Interviewer: Which surface of the target does this binder cover?

Designer: The target is Rof, a transcriptional antiterminator from Xanthomonadaceae. The binder, an antibody Fv, covers several strands and adjoining loops, where acidic side chains lie among arginines, leucines and valines. All structures and binding outcomes here are computational estimates, not measurements.

Interviewer: The target sequence is: MRTEHEYRPISCDFHDLLEASATQRRTAQFEVRDADGELRTLSARITDIQTRDDGEYALLDRDEEVRLDRIVSIDGARQSDYPD

The starting antibody is: VH: QVQLVESGGGVVRPGRSLRLSCAASGFTVSEYVMNWVRQAPGKGLEWVAYIRIRGNSKYYRDSVKGRFTISRDDSKNTLYLQMNSLRTEDTAVYYCARPLKKLLFVPPSDNDSAVWGLGTTVTVSS VL: DIVMTQSPLSLSVTPGEPASISCRSSQSLVYSNGNNYLDWYLQKPGHSPQLLIYLASNRASGVPDRFSGSGSGTEYTLKISRVEAEDVGVYYCMQSVDDTLTFGQGTKLEIK

Modelled complex:
């Protein structure tokens, strides 16, 4: 199992996409890295985005959480395509 | 150490009110979904209410809607259950519970484990 | 409301023998994200409930590997490969697929 790494802030533009998705309350398609660095996919709705001491988290509609730097894409928009 | 301690139970007549408290230590209540679950004498577990992270969404079982209010006070790190218009069928041990934090595709740490209090007893009788 | 039905409601098991408890739901517990929102709890006599299995098949921290969960959709099973005396208590399944939570009726496990 891959060890945790420190949170790496995401770009403001990608953050805005996540916030827009949360505001629209729509189910989105995500690609997310798991603990081993493998890419996983899911359909989910973001209900809130929160800043905590150890990073920023998206809260999903079944009380699951994902740290924002683990989100590779939302609805085909890839985090790596957004400038810092 | 993560701990939940309930208080506020007692014996009351039907139609009266009680406020249950759940003091949390070792974690910040606003960062977790928090639940009240009850168990009538000799019966199974019955979910009562939960409050989502940061307190804005609250959900109740149908039989308590309009009578019970779940809330939390972040300054006291305490979860509450205000129980109005109590009925004999509300008689139970009431547990405060923090569910497992479900990190998407990542195993939870020990600090994210599910935690239950020891419960506080509410008896509603004539 | 989603109805959760456990079977059997009572078990008497010789120590060292396996046990199996099933849980059936009136609706699918699979959410649009592919997860099965079914947890298993144990309440030992005189104690608060404790989580055993979350999301149908994942053992909670500190739970012995003789406990396993399986199933999908509307049918779920908790298995204990070799029952020990400390496993006595009441087992509950619980769904969290919608905005309400529902427990099964409970299955009491006793040592024979």

How do we tell their residues apart?

Designer: Antibody residues carry HC for heavy chain or LC for light chain, and unprefixed residues are the target's. Numbering is sequential along each chain.

Interviewer: The first step is HC Lys102Arg, in the third heavy-chain loop. The lysine rests against Glu64 and shares a backbone hydrogen bond with Glu65. What happens?

Designer: Predicted binding is improved, and this becomes the running best. Arginine keeps both contacts, so they don't explain the gain. Its broader charged group may suit the acidic stretch from Asp63 to Glu65.

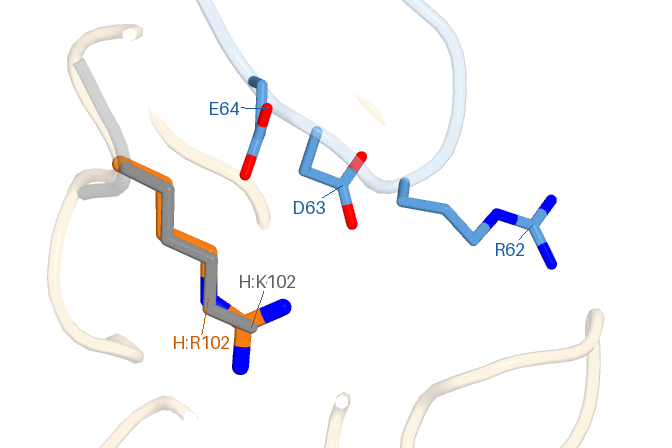
HC Lys102Arg, with the old side chain gray, the new one orange, and target Arg62, Asp63 and Glu64 blue. Dashes in these pictures mark polar contacts in a single prediction; the text follows the consensus of the predictions, so the two can differ.

Interviewer: What about HC Tyr32Phe + HC Val33Leu, in the first heavy-chain loop? The tyrosine has no steady target contact, and the valine touches Asp63.

Designer: The pair is expected to hurt and is dropped. Phenylalanine finds no steady partner, and leucine still meets Asp63. The contacts reveal neither the cause nor which swap is responsible.

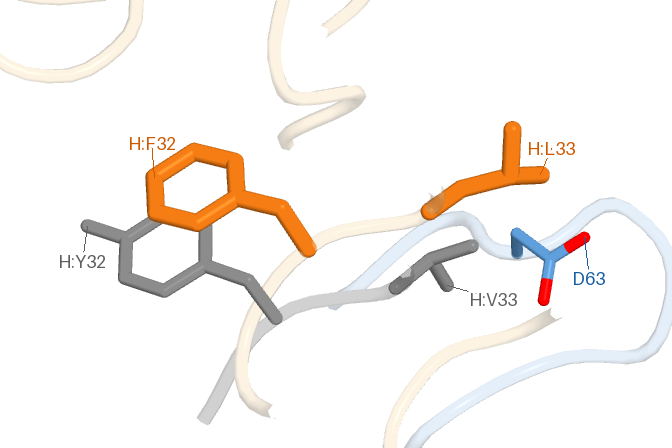
HC Tyr32Phe + HC Val33Leu, with target Asp63.

Interviewer: And HC Arg102Ser, replacing the arginine that lies against Glu64 and bonds to the Glu65 backbone?

Designer: Predicted affinity is much lower, so arginine stays. Serine preserves both contacts, while HC Leu103 gains Tyr57 and the LC Ser96 backbone bonds to Arg62. Those additions apparently cannot replace a long, positive side chain beside acidic residues.

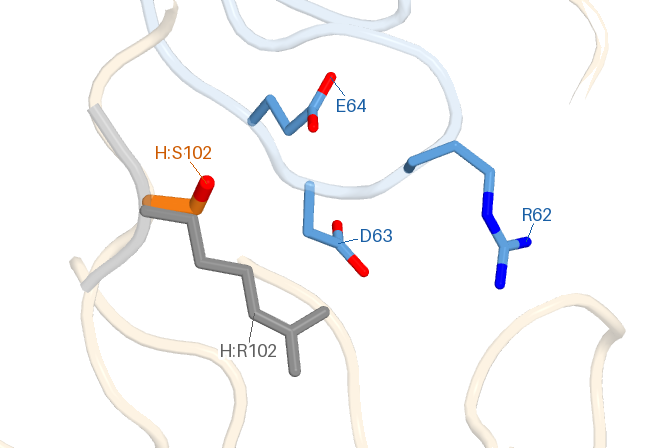
HC Arg102Ser beside target Arg62, Asp63 and Glu64.

Interviewer: Next is HC Arg102Lys + LC Asp99His. The arginine sits on Glu64, and the aspartate, in the third light-chain loop, forms a salt bridge with Arg62.

Designer: This variant is predicted to bind more weakly and is set aside. Lysine retains the arginine's contacts, histidine only grazes Arg62, and HC Leu104 gains Val32. Undoing the first swap could account for the loss, so the broken salt bridge may not be to blame.

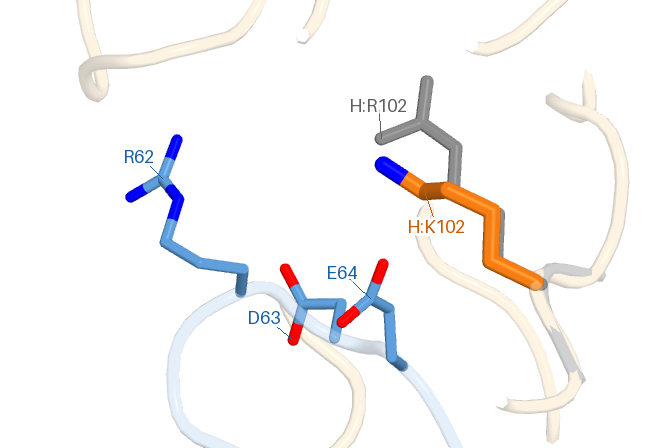
HC Arg102Lys with target Arg62, Asp63 and Glu64.

Interviewer: How does LC Asp99Gln fare, changing that partner of Arg62 alone?

Designer: Predicted binding is essentially unchanged, and the running best keeps aspartate. Glutamine has no lasting target contact, LC Tyr31 stops resting on Asp61, and HC Leu104 gains Val32. The salt bridge seems dispensable, perhaps because water competes well for both charges.

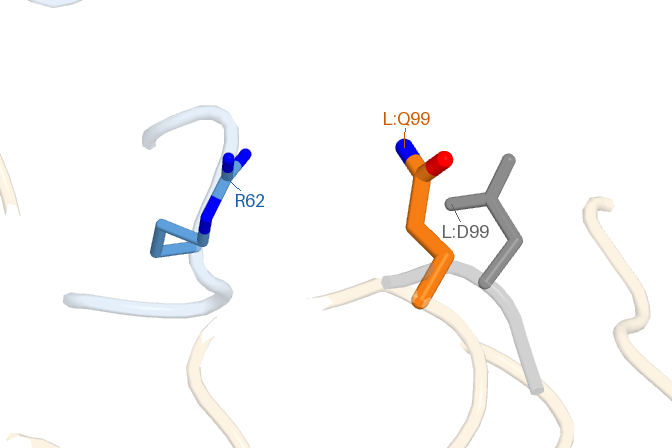
LC Asp99Gln with target Arg62.

Interviewer: Next door is LC Asp98Asn. This aspartate hydrogen-bonds to Arg62 through its backbone.

Designer: Predicted affinity is about the same, so the swap isn't kept. The bond persists, plausibly because it needs no particular side chain. Elsewhere, HC Leu104 meets Glu64, and HC Arg102 approaches the similarly charged Arg62.

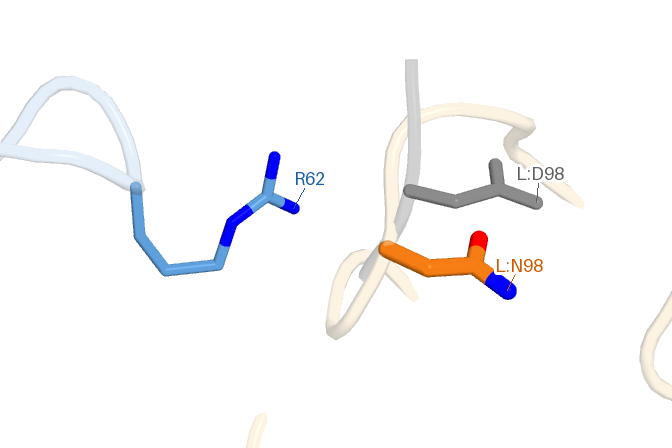
LC Asp98Asn with target Arg62.

Interviewer: What of HC Ile53Val + HC Leu104Asn? The isoleucine, in the second heavy-chain loop, touches Leu59. The leucine, in the third, nestles against Leu42 and Val66 and pairs its backbone with Glu65.

Designer: That is computed to be strongly unfavorable and is discarded. Valine still reaches Leu59. Asparagine stays against Leu42 and Val66 and bonds to Glu64, but the backbone pairing disappears. HC Phe105 gains Leu42, and HC Val106 loses Ala35. A polar amide on a hydrophobic patch is a likely cost, though neither swap is tested alone.

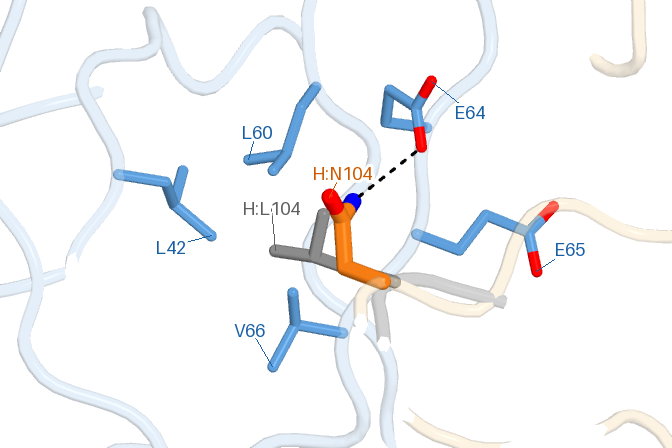
HC Leu104Asn among target Leu42, Leu60, Glu64, Glu65 and Val66.

Interviewer: Then HC Arg102Gln + LC Asn33Gln? The arginine leans on Glu64, and the asparagine hydrogen-bonds to it from the first light-chain loop.

Designer: Predicted binding is greatly reduced, and neither swap carries forward. Both glutamines preserve the old contacts. Losing the positive charge near Glu64 would fit the serine result, but the longer light-chain side chain could contribute too.

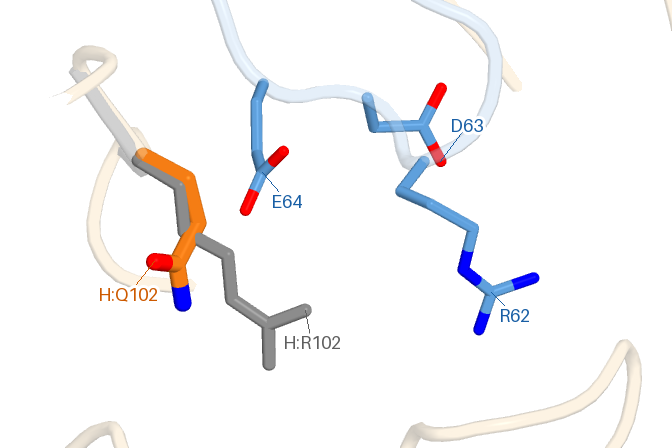
HC Arg102Gln beside target Arg62, Asp63 and Glu64.

Interviewer: How about HC Arg102Pro, at that same contact with Glu64 and the Glu65 backbone?

Designer: It is expected to hurt badly, so arginine remains. Proline holds both contacts, presumably bonding through its carbonyl. HC Leu103 gains Tyr57 and Glu65, while HC Leu104 trades Leu42 for Glu64. Lost charge is again a plausible cause, and the rigid ring may also shift the loop.

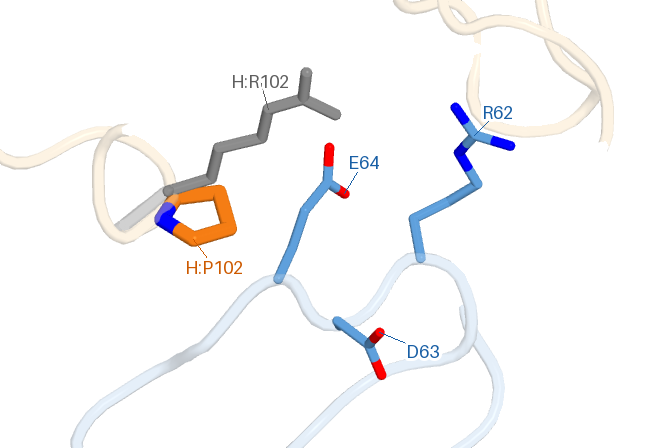
HC Arg102Pro beside target Arg62, Asp63 and Glu64.

Interviewer: Consider HC Pro107Asn + LC Asp98Lys. The proline, in the third heavy-chain loop, just brushes Ala35, and the aspartate has its backbone bond to Arg62.

Designer: Predicted affinity is lower, and the running best stands. Asparagine reaches Met1, and lysine keeps the backbone bond. Removing proline might loosen the loop, or lysine might repel Arg62, but this step cannot separate them.

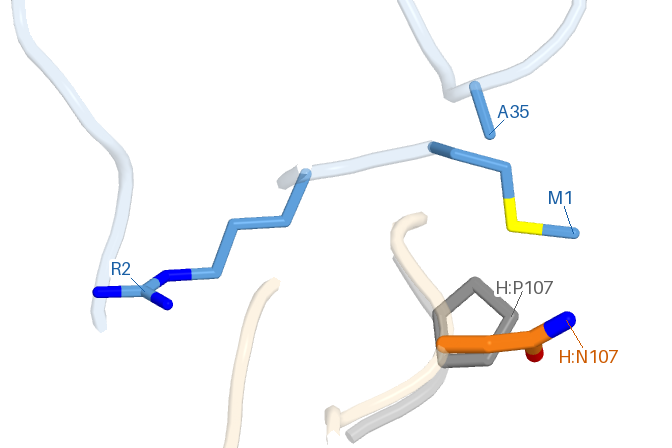
HC Pro107Asn with target Met1, Arg2 and Ala35.

Interviewer: And HC Leu104Phe + LC Tyr37Asn? The leucine sits on Leu42 and Val66. The tyrosine, in the first light-chain loop, lies against Arg62 and Glu64 and hydrogen-bonds to the latter.

Designer: This design is predicted to bind far more weakly and is dropped. Its pose is too uncertain to describe new contacts. Phenylalanine may crowd the leucine's site, and asparagine may fall short of Glu64, but both ideas are conjecture.

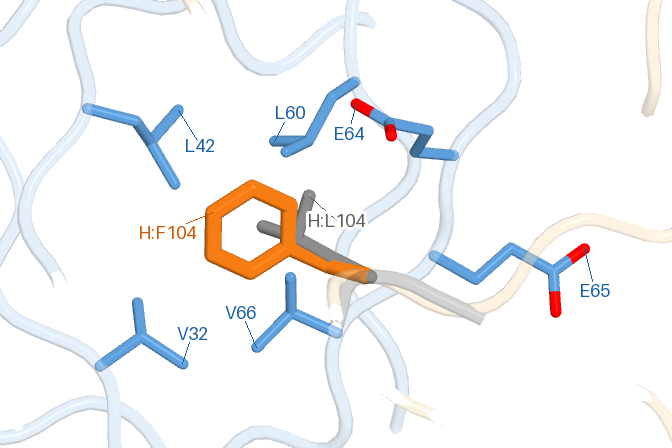
HC Leu104Phe with target Val32, Leu42, Leu60, Glu64, Glu65 and Val66.

Interviewer: What does the neighboring HC Leu103Phe do? That leucine only skims Tyr57 and Glu65.

Designer: The swap is computed to be unfavorable, so leucine stays. The ring settles against both residues, and HC Arg102 exchanges its packing against Glu64 for a salt bridge. These contacts look attractive and leave the loss unexplained.

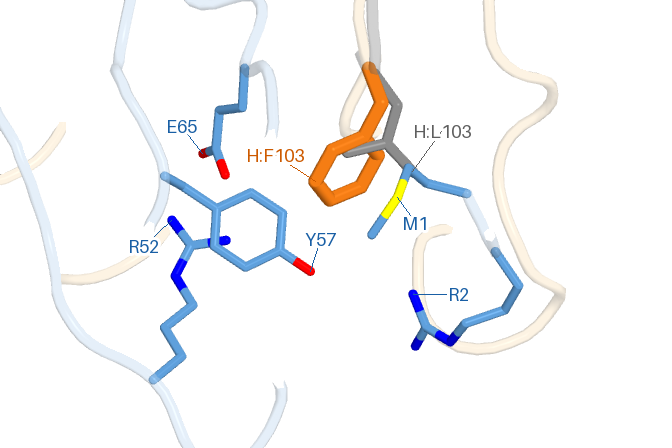
HC Leu103Phe with target Arg52, Tyr57 and Glu65.

Interviewer: Now take HC Val33Thr + HC Arg102Lys. The valine touches Asp63, and the arginine meets Glu64 and Glu65.

Designer: Predicted binding is reduced, and the pair is left behind. Threonine hydrogen-bonds to Asp63 and lysine keeps the arginine's contacts, but HC Lys101 loses its salt bridge with Glu65. Reverting to lysine may be enough to explain this, so threonine's own effect is unclear.

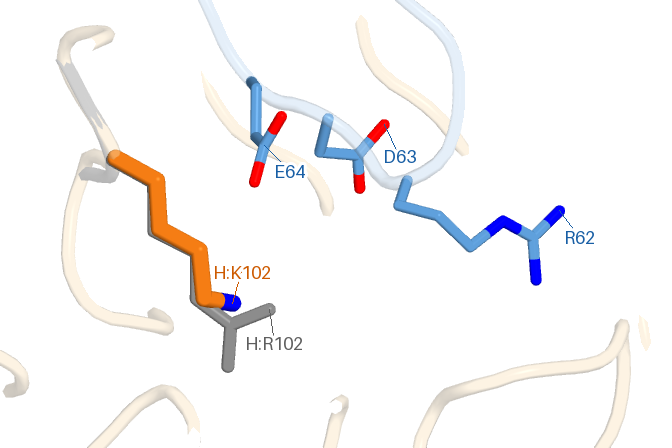
HC Arg102Lys near target Arg62, Asp63 and Glu64.

Interviewer: How does HC Arg102His compare, where the arginine rests on Glu64 and pairs its backbone with Glu65?

Designer: Predicted affinity is far lower, so the running best keeps arginine. Histidine makes the same contacts, and the LC Ser96 backbone bonds to Arg62. Histidine is shorter and mostly uncharged at neutral pH, so it probably complements the acidic stretch poorly.

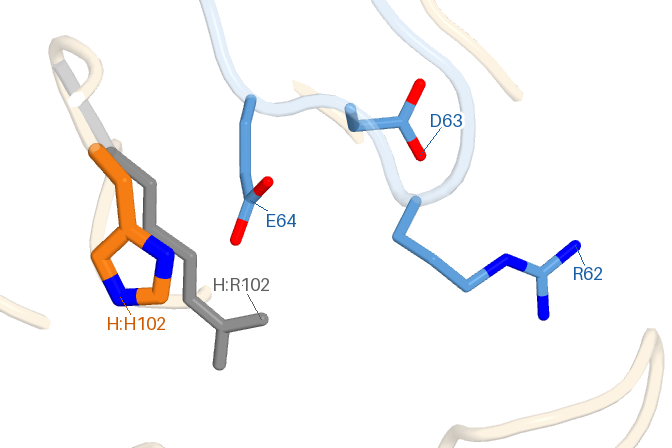
HC Arg102His beside target Arg62, Asp63 and Glu64.

Interviewer: What about HC Arg54Asn + HC Pro99Gln? The arginine, in the second heavy-chain loop, lies against Asp48 in a salt bridge. The proline, in the third, has no steady target contact.

Designer: The pair is expected to help and becomes the running best. Asparagine hydrogen-bonds to Thr47 and rests on Leu59, while glutamine lightly brushes Asp63. HC Arg102 gains Asp63 and HC Leu103 gains Glu65, though LC Asn33 loses its bond to Glu64. The shorter asparagine may fit these strands better, or removing proline may let the third loop settle. Neither can take sole credit.

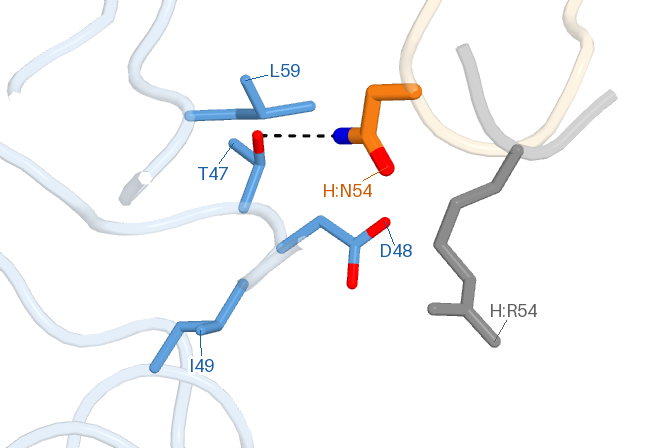
HC Arg54Asn with target Thr47, Asp48, Ile49 and Leu59.

Interviewer: Which design is best overall?

Designer: The one carrying HC Arg54Asn + HC Pro99Gln + HC Lys102Arg. It is predicted to bind far more tightly than the start, with a confidently modelled interface. Its sequence is: VH: QVQLVESGGGVVRPGRSLRLSCAASGFTVSEYVMNWVRQAPGKGLEWVAYIRINGNSKYYRDSVKGRFTISRDDSKNTLYLQMNSLRTEDTAVYYCARQLKRLLFVPPSDNDSAVWGLGTTVTVSS VL: DIVMTQSPLSLSVTPGEPASISCRSSQSLVYSNGNNYLDWYLQKPGHSPQLLIYLASNRASGVPDRFSGSGSGTEYTLKISRVEAEDVGVYYCMQSVDDTLTFGQGTKLEIK

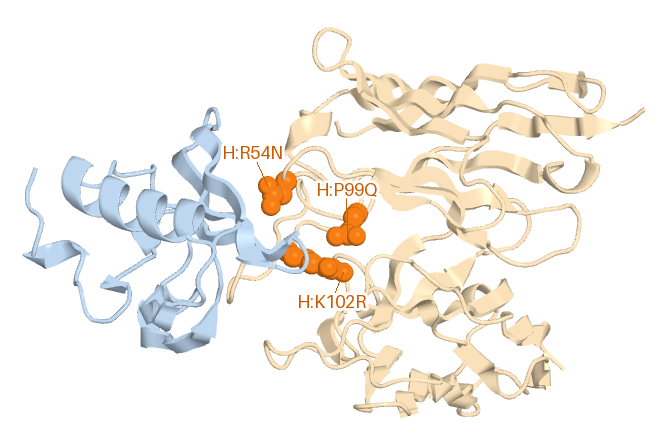
The whole final complex, with the target pale blue, the binder pale orange, and side chains that differ from the start as orange spheres.

Interviewer: What does this target want from a binder?

Designer: The predictions favor positive side chains along the acidic stretch. HC Arg52 pairs with Asp63 and HC Lys101 with Glu65, but the clearest evidence is at HC position 102, where arginine outranks lysine, and serine, proline and histidine fall far behind.

In the same loop, HC Leu104 covers Val32, Leu42 and Val66 and joins HC Arg102 in bonding to the Glu65 backbone, while HC Phe105 and HC Val106 extend the nonpolar contact. From the light chain, LC Tyr31, LC Asn35 and LC Tyr37 offer hydrogen bonds to Asp61 or Glu64. LC Asp98 and LC Asp99 each tolerate a neutral amide.

The predictions also favor keeping HC Asn54 and HC Gln99 together, and avoiding an uncharged residue at HC position 102 or phenylalanine at HC position 103. Less certainly, since those swaps come in pairs, they disfavor a polar or bulkier replacement for HC Leu104.